# Editing a minibinder against a Sphingomonas STAS/SEC14 domain protein

The target was a STAS/SEC14 domain-containing protein from an uncultured Sphingomonas species.

Target sequence: MPAAQDQPSFHFDVDVDLGVLCVTLRGFWTLETVERYTAALLAHAAVRASDPPLQGVLTDLRAAHLHRATVERALAEFHRRHAPRIARLAVVVRSSLEAEQAFRISVAEETRSFATVEAALQWLA

Starting binder: RRRTVVIVIFDNDEDVIRLLRQGARNTIRRIRELRRRGNGEDSRREIERLIEILRTLVRLIVRFERRQ

Folding the sequences together gives this model.
Amino acid sequence: MPAAQDQPSFHFDVDVDLGVLCVTLRGFWTLETVERYTAALLAHAAVRASDPPLQGVLTDLRAAHLHRATVERALAEFHRRHAPRIARLAVVVRSSLEAEQAFRISVAEETRSFATVEAALQWLA
Amino acid sequence: RRRTVVIVIFDNDEDVIRLLRQGARNTIRRIRELRRRGNGEDSRREIERLIEILRTLVRLIVRFERRQ
């Protein structure tokens, strides 16, 4: 049985005032986790199709383990194929290794890394 | 000042299926609205795009339901 901190999960919330999708990733991801995550992203975009466009995304990676190569490739491929054009992606990370992996996955016009959610939100505002 | 925050947590396939179904219903609603507005080239192209999105959502619903 894997430890609780390794259990993969994610959640979304929308900061309506800023027009920002906030995504939190947790645990040690597998390809099954990627399948849930990417399906949820597509579904959420469809649910929001009549809402004002989001101007940015914040992804909090501090509770996630660095992804293995197969998971990184699956996420990068999904974003190349399906990601909407977004101007800014802020990633909140514990280390430069996490930031570098996020930069390889990202297709946003501008991607920056931050140590805290507060700093990321200030940049996205 | 208060923010409106919608929190969606995805721990299992049932949560994903529920959101996929909500997305599919919204996509169908949007297609119906565009058909009511008329058949301009912009509307036709958008309807075609939405049909492709709907096909993807339905495929995912079937995939996740088979895993249960």
């Amino acid at each position: 049985m894997p430890a609780a901190q390794d259990q993969p999960s994610f959640h979304f919330d929308v900061d309506v005032d800023l027009g920002v999708l906030c995504v939190t990733l947790r645990g040690f991801w597998t390809l099954e986790t990627v399948e849930r995550y990417t399906a949820a992203l597509l579904a959420h975009a469809a649910v929001r199709a009549s809402d004002p466009p989001l101007q940015g995304v914040l992804t909090d990676l501090r509770a996630a383990h660095l992804h293995r190569a197969t998971v990184e490739r699956a996420l990068a491929e999904f974003h190349r194929r399906h990601a909407p054009r977004i101007a800014r992606l802020a990633v909140v990370v514990r280390s430069s290794l996490e930031a570098e992996q996020a930069f390889r996955i990202s297709v946003a016009e501008e991607t920056r890394s931050f140590a805290t959610v507060e700093a990321a939100l200030q940049w996205l505002a | 000042r208060r923010r409106t925050v919608v929190i969606v947590i995805f721990d299992n396939d049932e949560d994903v299926i529920r959101l996929l179904r909500q997305g599919a219903r919204n996509t169908i609603r949007r297609i119906r609205e565009l058909r009511r507005r008329g058949n301009g080239e912009d509307s036709r192209r958008e309807i075609e795009r939405l049909i492709e999105i709907l096909r993807t959502l339905v495929r995912l619903i079937v995939r996740f339901e088979r895993r249960q």

None of these binders was made or assayed, so every structure and every effect on binding is a prediction.

## Round 1: F10H and L20F

Together, F10H and L20F were computed to be strongly unfavorable. The binder's F10, in a loop, had shared a backbone hydrogen bond with the target's F10 and rested against target F10, F12 and A40. Histidine gave these up and lay against target H11. In the binder's first helix, position 20 moved from target A39 and A43 to A39 and A40. A phenyl ring may have been too bulky for that close approach between helices, although the effects of the two edits could not be separated. The starting design remained the template, the basis for further edits.

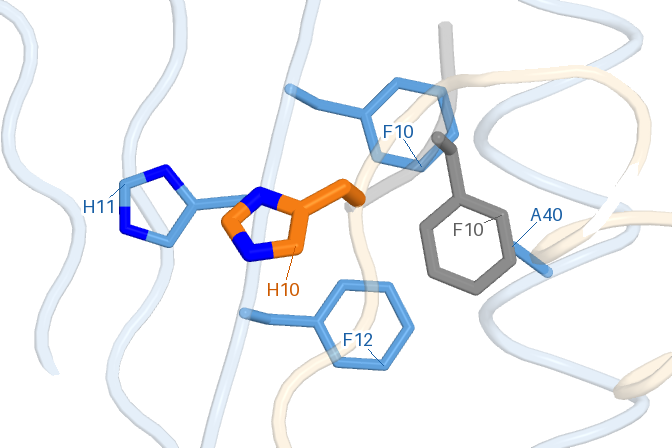
The binder's F10H edit, with the old side chain in gray, the new one in orange and target F10, H11, F12 and A40 in blue. Here and below, any dashes link polar atoms that lie close in one sampled model; only those that persist from model to model count as bonds in the text.

## Round 2: V6R

V6R, in the binder's strand, was computed to be favorable and became part of the template. Valine had only grazed target F12, D13 and V14, and arginine was just as loosely associated with target F12 and D13. A positive charge near the acidic target D13 could have helped, but no salt bridge appeared, and the contacts did not really explain the gain.

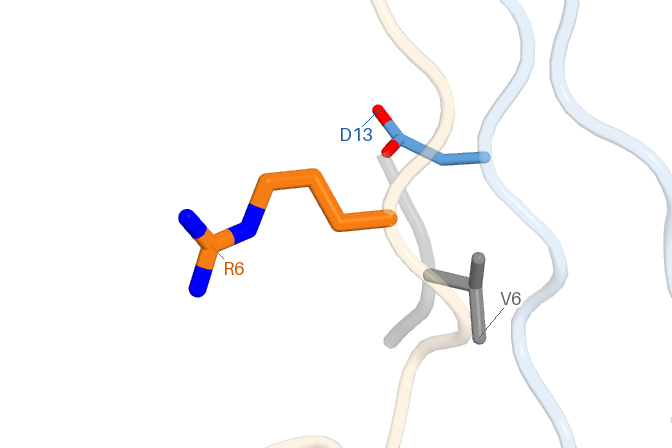
The binder's V6R edit beside target D13.

## Round 3: L19A and F64Y

The next pair, L19A and F64Y, was computed to be highly unfavorable and was dropped. L19 in the binder's first helix had sat against target A40, A43 and H44, while F64 in its second helix had covered target E35, R36 and A39. The edited binder could not be placed reliably, so there were no new contacts to inspect. Alanine removed most of a hydrophobic side chain, and tyrosine added a hydroxyl that might have lacked room or a partner. Either could have upset the fit against the target helix.

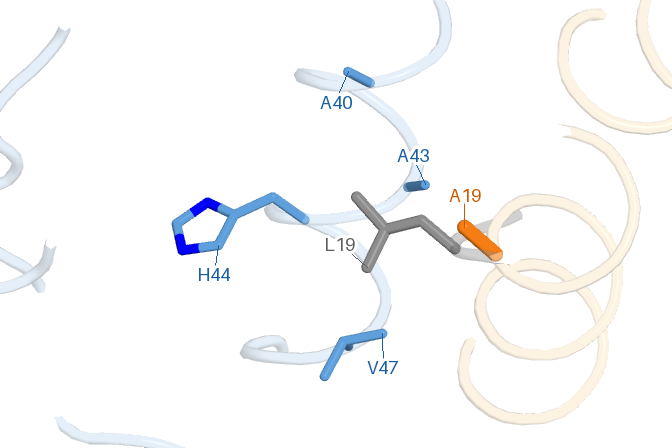
L19A on the binder, shown with target A40, A43, H44 and V47.

## Round 4: L19V and R63K

With L19V and R63K, the computed effect was unfavorable, and the template stood. Valine at binder position 19 still reached target A43 but fell short of A40 and H44. In the second helix, lysine preserved the salt bridge that the binder's R63 had made to target E35. The visible loss was therefore at position 19, which suggested that a short, beta-branched residue could not span the patch leucine had covered. A contribution from lysine was not excluded.

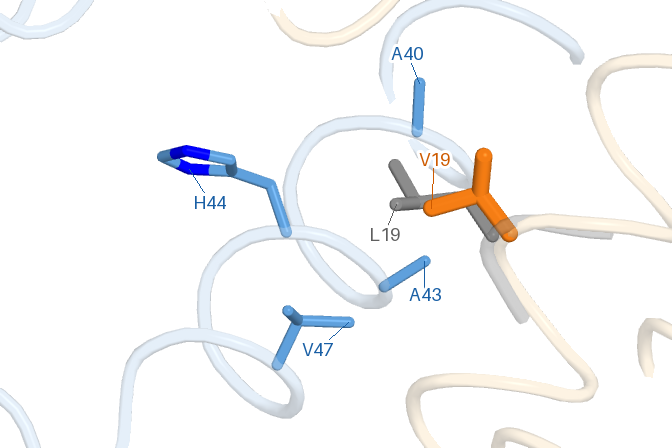
The binder's L19V edit with target A40, A43, H44 and V47.

## Round 5: R63V and R67E

Combining R63V with R67E was computed to be very unfavorable, so neither was kept. These arginines in the binder's second helix had faced an acidic patch, R63 pairing with target E35 and R67 with target E32 and E35. Neither replacement held a lasting contact. Farther away, the binder's F10 lost its backbone hydrogen bond and its V16 came off target R36. Removing both positive charges while adding a carboxylate near the target's glutamates probably spoiled the charge match at this end of the interface.

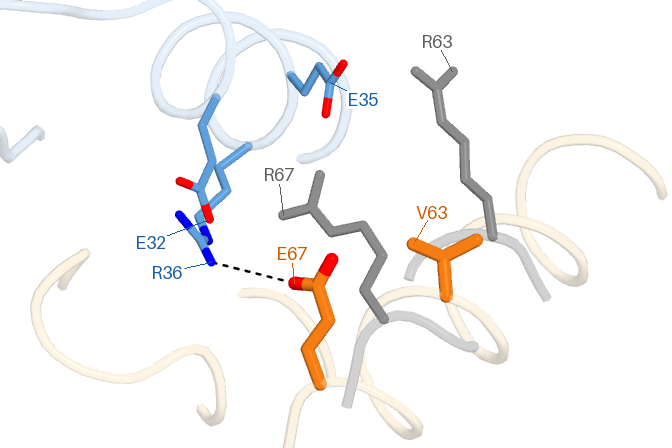
R67E and R63V on the binder, with target E32, E35 and R36.

## Round 6: I7F and F64Y

I7F together with F64Y gave a strongly unfavorable computed result, leaving the template unchanged. The binder's I7, in the loop after its strand, had made a backbone hydrogen bond to target F12 and nestled against target F12 and H44. Its F64 had lain across target E35, R36 and A39. No trustworthy bound arrangement emerged for the variant. This had now happened in both designs carrying F64Y, which cast suspicion on the hydroxyl, but the larger ring at position 7 could also have been responsible.

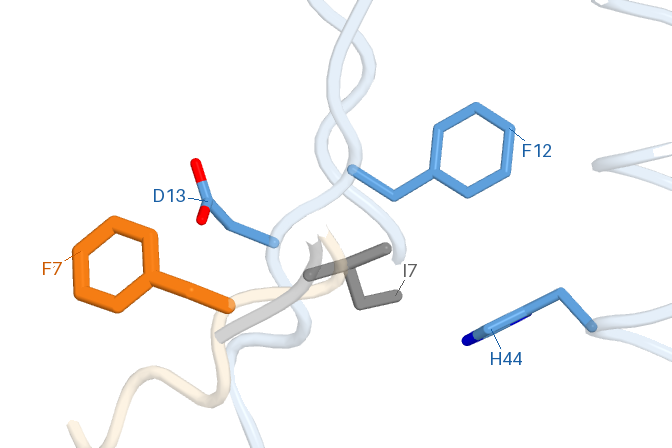
The binder's I7F edit alongside target F12, D13 and H44.

## Round 7: L19F

On its own, L19F was computed to be strongly unfavorable and was discarded. Phenylalanine stayed in touch with target A43 and H44 but lost the contact leucine had made with A40. As a single edit, this showed that binder position 19 was sensitive in its own right. Hydrophobicity was apparently not enough, and a rigid, flat ring seemed to fit this part of the helix less well than leucine's branched tip.

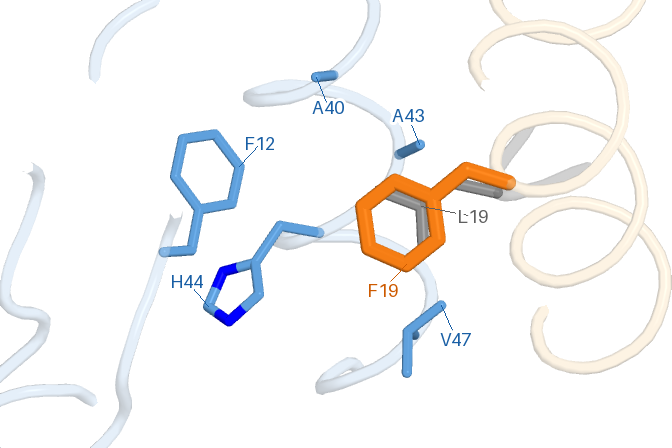
L19F on the binder, with target F12, A40, A43, H44 and V47.

## Round 8: I7S and R67S

Two serine edits, I7S and R67S, were computed to be roughly neutral and were not adopted. Binder position 7 exchanged its contacts with target F12 and H44 for a hydrogen bond to target D13, and position 67 lost its salt bridges to target E32 and E35. Backbone pairing shifted as well: binder T4 bonded to target V16 and binder R6 to target V14, while the bond between the two chains' F10 residues disappeared. Gains along the strand may have offset the losses, or neither original side chain may have contributed much.

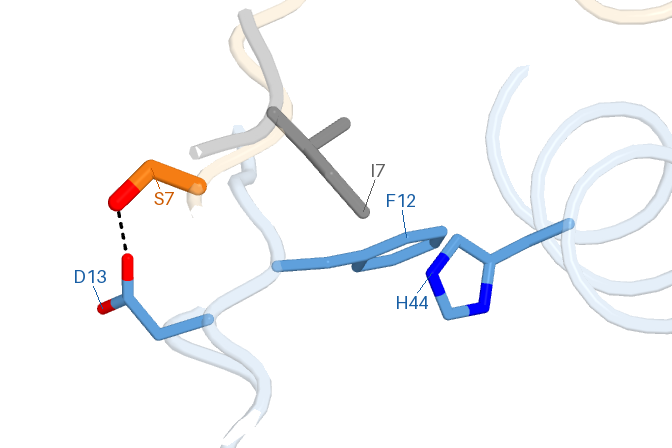
The binder's I7S edit near target F12, D13 and H44.

## Round 9: R3E and D11H

R3E and D11H, both in binder loops, made essentially no computed difference, and the template was retained. Glutamate kept the backbone hydrogen bond that R3 had made with target V16 and added a backbone-mediated bond to target D17, although it also brought a negative charge close to that aspartate. Histidine at position 11 leaned on target S9 and formed a backbone-mediated hydrogen bond with target R36, where aspartate had only skimmed the surface. The charge reversal was perhaps tolerated because position 3 engaged the target chiefly through its main chain.

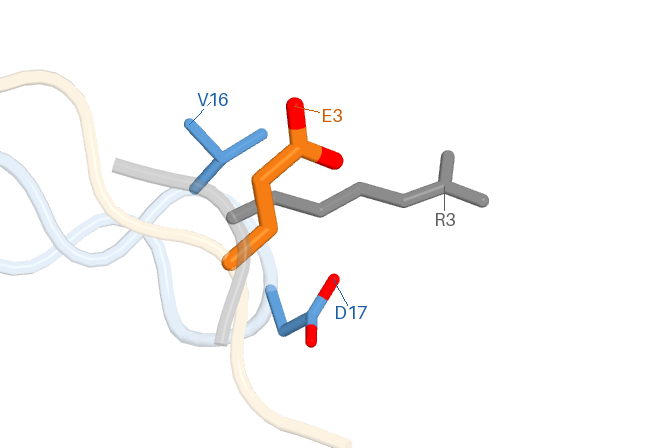
R3E on the binder, shown with target V16 and D17.

## Round 10: G23A

Adding a methyl group through G23A was computed to be unfavorable, so glycine stayed. In the binder's first helix, G23 had lain just within reach of target A43, A46 and V47. Alanine made firmer contact with A43, but binder L19 lost target H44, and binder N26 lost its hydrogen bonds to the backbone of target A46 and V47. Although alanine usually stabilizes a helix better than glycine, here it seemed to act as a wedge between closely apposed helices.

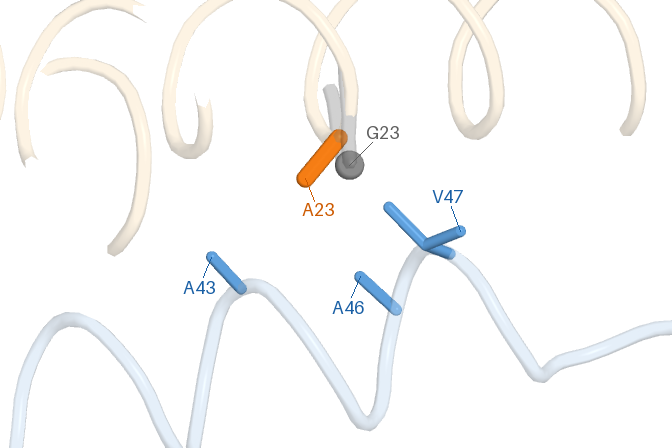
The binder's G23A edit with target A43, A46 and V47.

## Round 11: F10T

The computed effect of F10T was about neutral, and the edit was not carried forward. Threonine merely brushed target S9 and F10, giving up the backbone hydrogen bond to target F10 and the ring's packing against target F10, F12 and A40. The contacts did not explain why so much could be lost at no apparent cost. The result did suggest that the penalty in round 1 came from L20F or from histidine specifically, more than from the absence of phenylalanine.

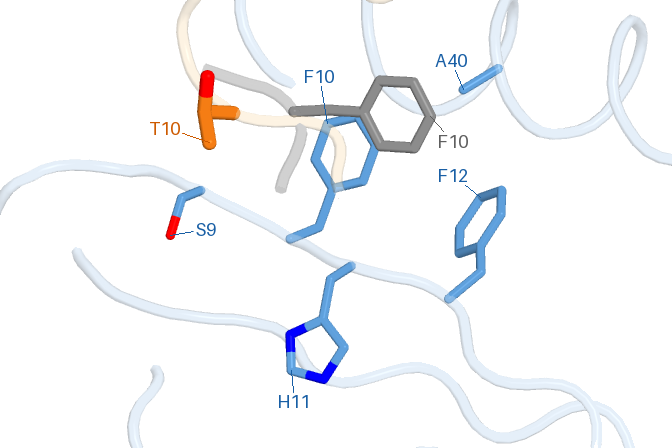
F10T on the binder, with target S9, F10, H11, F12 and A40.

## Round 12: N12D and R63Y

N12D and R63Y were computed to be neither favorable nor unfavorable as a pair, and the template did not change. Binder loop position 12 stayed at the fringe of target R36 with either side chain. Tyrosine at position 63 replaced the salt bridge to target E35 with a hydrogen bond and packing against the same residue, while binder R67 settled against target E32. A neutral hydrogen-bond donor thus appeared able to stand in for R63, at least with R67 still present.

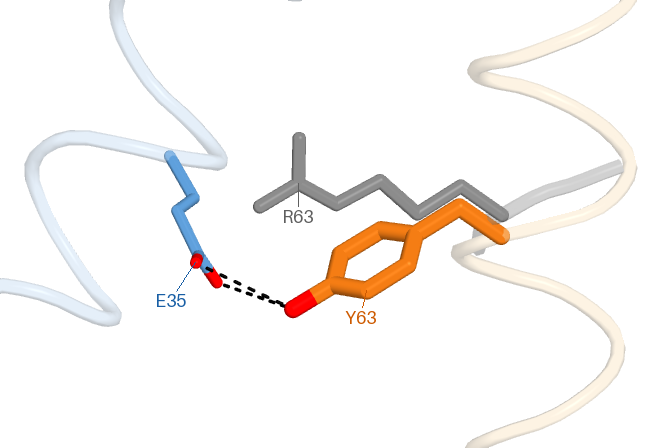
The binder's R63Y edit beside target E35.

## Round 13: N26M and R67N

Introducing N26M and R67N was computed to be unfavorable, and both were set aside. From the binder's first helix, N26 had hydrogen-bonded to the backbone of target A46 and V47, at the end of the target helix where carbonyl groups tend to lack partners. Methionine could only rest against V47. Asparagine at position 67 lost the salt bridges to target E32 and E35. Since losing those had been tolerated in round 8, the missing N26 hydrogen bonds were the likelier cause, though neither edit was tried alone.

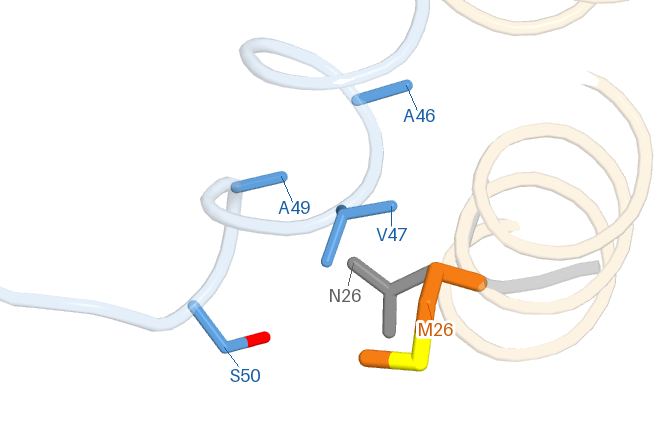
N26M on the binder, shown with target A46, V47, A49 and S50.

## Round 14: R1M

R1M left the computed binding about where it was and was not retained. Neither arginine nor methionine at the binder's N-terminus made a persistent contact with the target, which was consistent with a loose chain end outside the interface.

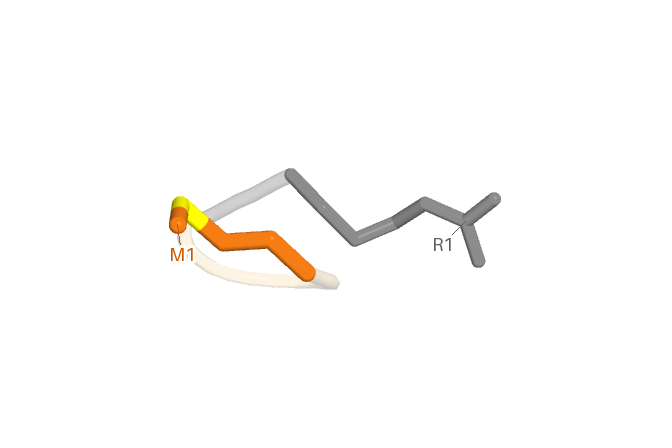
The binder's R1M edit, with no target residue near enough to be drawn.

## Round 15: L19N and N26P

For L19N with N26P, the computed outcome was highly unfavorable, and the template was kept. The binder no longer had a dependable position on the target. Asparagine put a short polar group where leucine had covered target A40, A43 and H44. Proline removed the amide that had bonded to the backbone of target A46 and V47, and it may also have distorted the binder's first helix. Either change offered a plausible explanation.

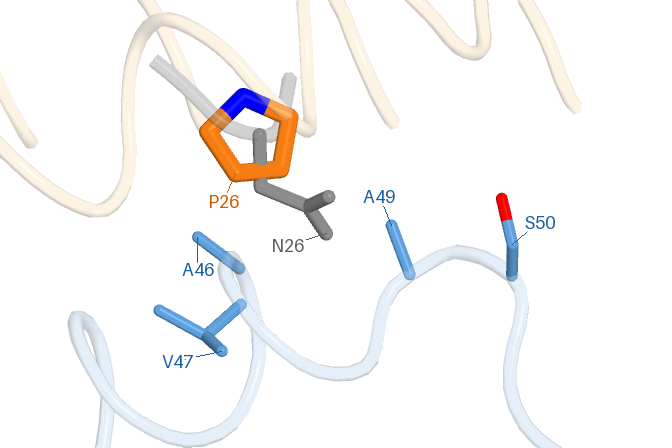
The binder's N26P edit with target A46, V47, A49 and S50.

## Round 16: I7S and L60F

Pairing I7S with L60F was computed to be favorable, and this design became the template. Serine at binder position 7 lost target H44 but kept the packing and backbone pairing with target F12, adding a side-chain hydrogen bond to that residue's backbone. In the second helix, phenylalanine covered target T38 as well as the A39 that leucine had reached. Binder L57 also gained target A43, while binder F10 came away from target A40. Broader coverage of the helix and the added hydrogen bond could each have helped. Serine's earlier appearance, with a different partner edit and different contacts, did not settle which mattered more.

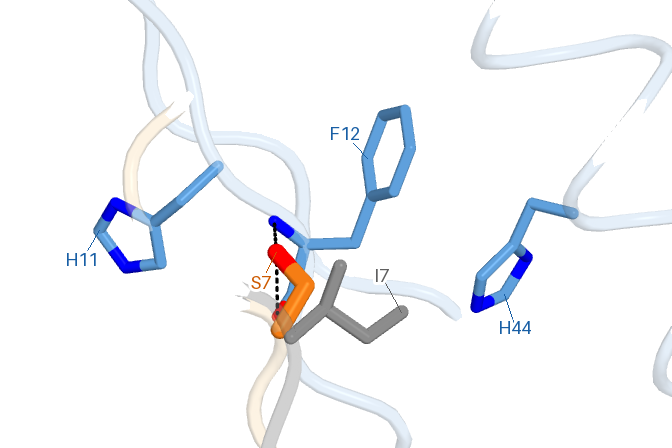
I7S on the binder, with target H11, F12 and H44.

## Round 17: L19E

Against the new template, L19E was computed to be unfavorable and was rejected. Glutamate kept target A43 and H44, reached V47 and hydrogen-bonded to H44, but it lost A40. New backbone bonds also linked binder R6 to target V14 and binder V8 to target F12. These additions presumably failed to repay the cost of partly burying a charge on a largely nonpolar patch. As with valine and phenylalanine at this position, a poorer result accompanied the loss of target A40.

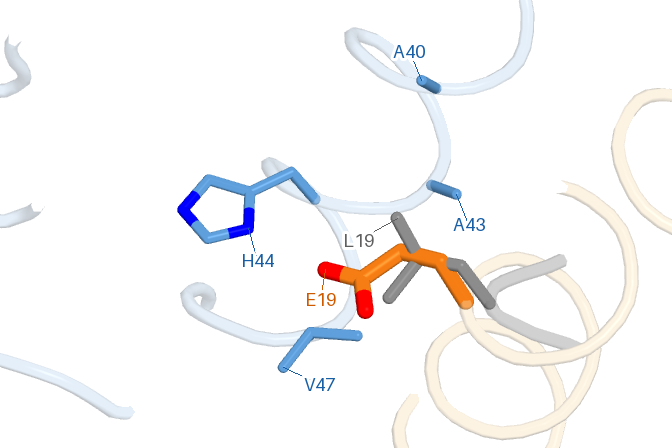
The binder's L19E edit alongside target A40, A43, H44 and V47.

## The final design and what the target wants

The design with the best predicted binding came from round 16 and differed from the start by V6R, I7S and L60F. Its interface was modelled with confidence.

Final binder: RRRTVRSVIFDNDEDVIRLLRQGARNTIRRIRELRRRGNGEDSRREIERLIEILRTLVRFIVRFERRQ

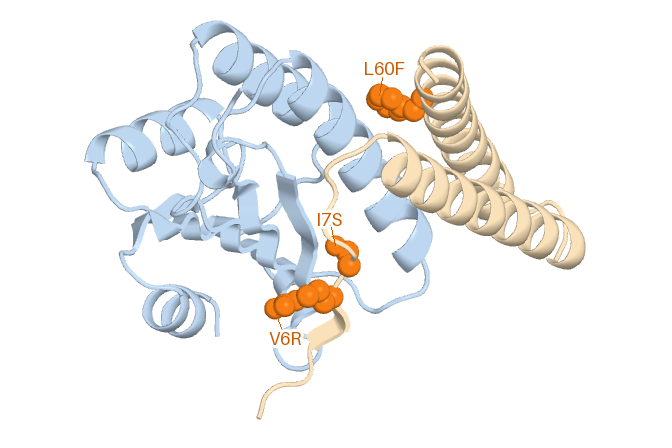
The whole final complex, with the target in pale blue, the binder in pale orange and the side chains that differ from the start as orange spheres.

The predictions favored a close hydrophobic fit to the target's alanine-rich helix around A39, A40 and A43. The clearest preference was for leucine at binder position 19, since every design with a smaller, aromatic, polar or charged replacement fared worse. Glycine was preferred to alanine at 23, and the results were consistent with a need for asparagine at 26 to bond to the end of the target helix. Binder L20, L57, F60 and F64 completed this face. Phenylalanine at 60 belonged to a favorable pair, whereas L20F and F64Y appeared only in strongly unfavorable pairs and so warranted caution.

Along the target's strand, the favored design relied on backbone pairing through binder positions 3, 5, 7 and 10, with arginine at 6 near target D13 and serine at 7 bonding to the backbone of target F12. Side-chain identity seemed to matter less at binder positions 1, 3, 11 and 12, and threonine was tolerated at 10.

Near target E32 and E35, the predictions favored keeping arginine at one or both of binder positions 63 and 67. The changes they argued against were stripping both charges while adding an acid there, crowding the close approach between the helices, and giving up the fit of the binder's L19, even in exchange for additional hydrogen bonds.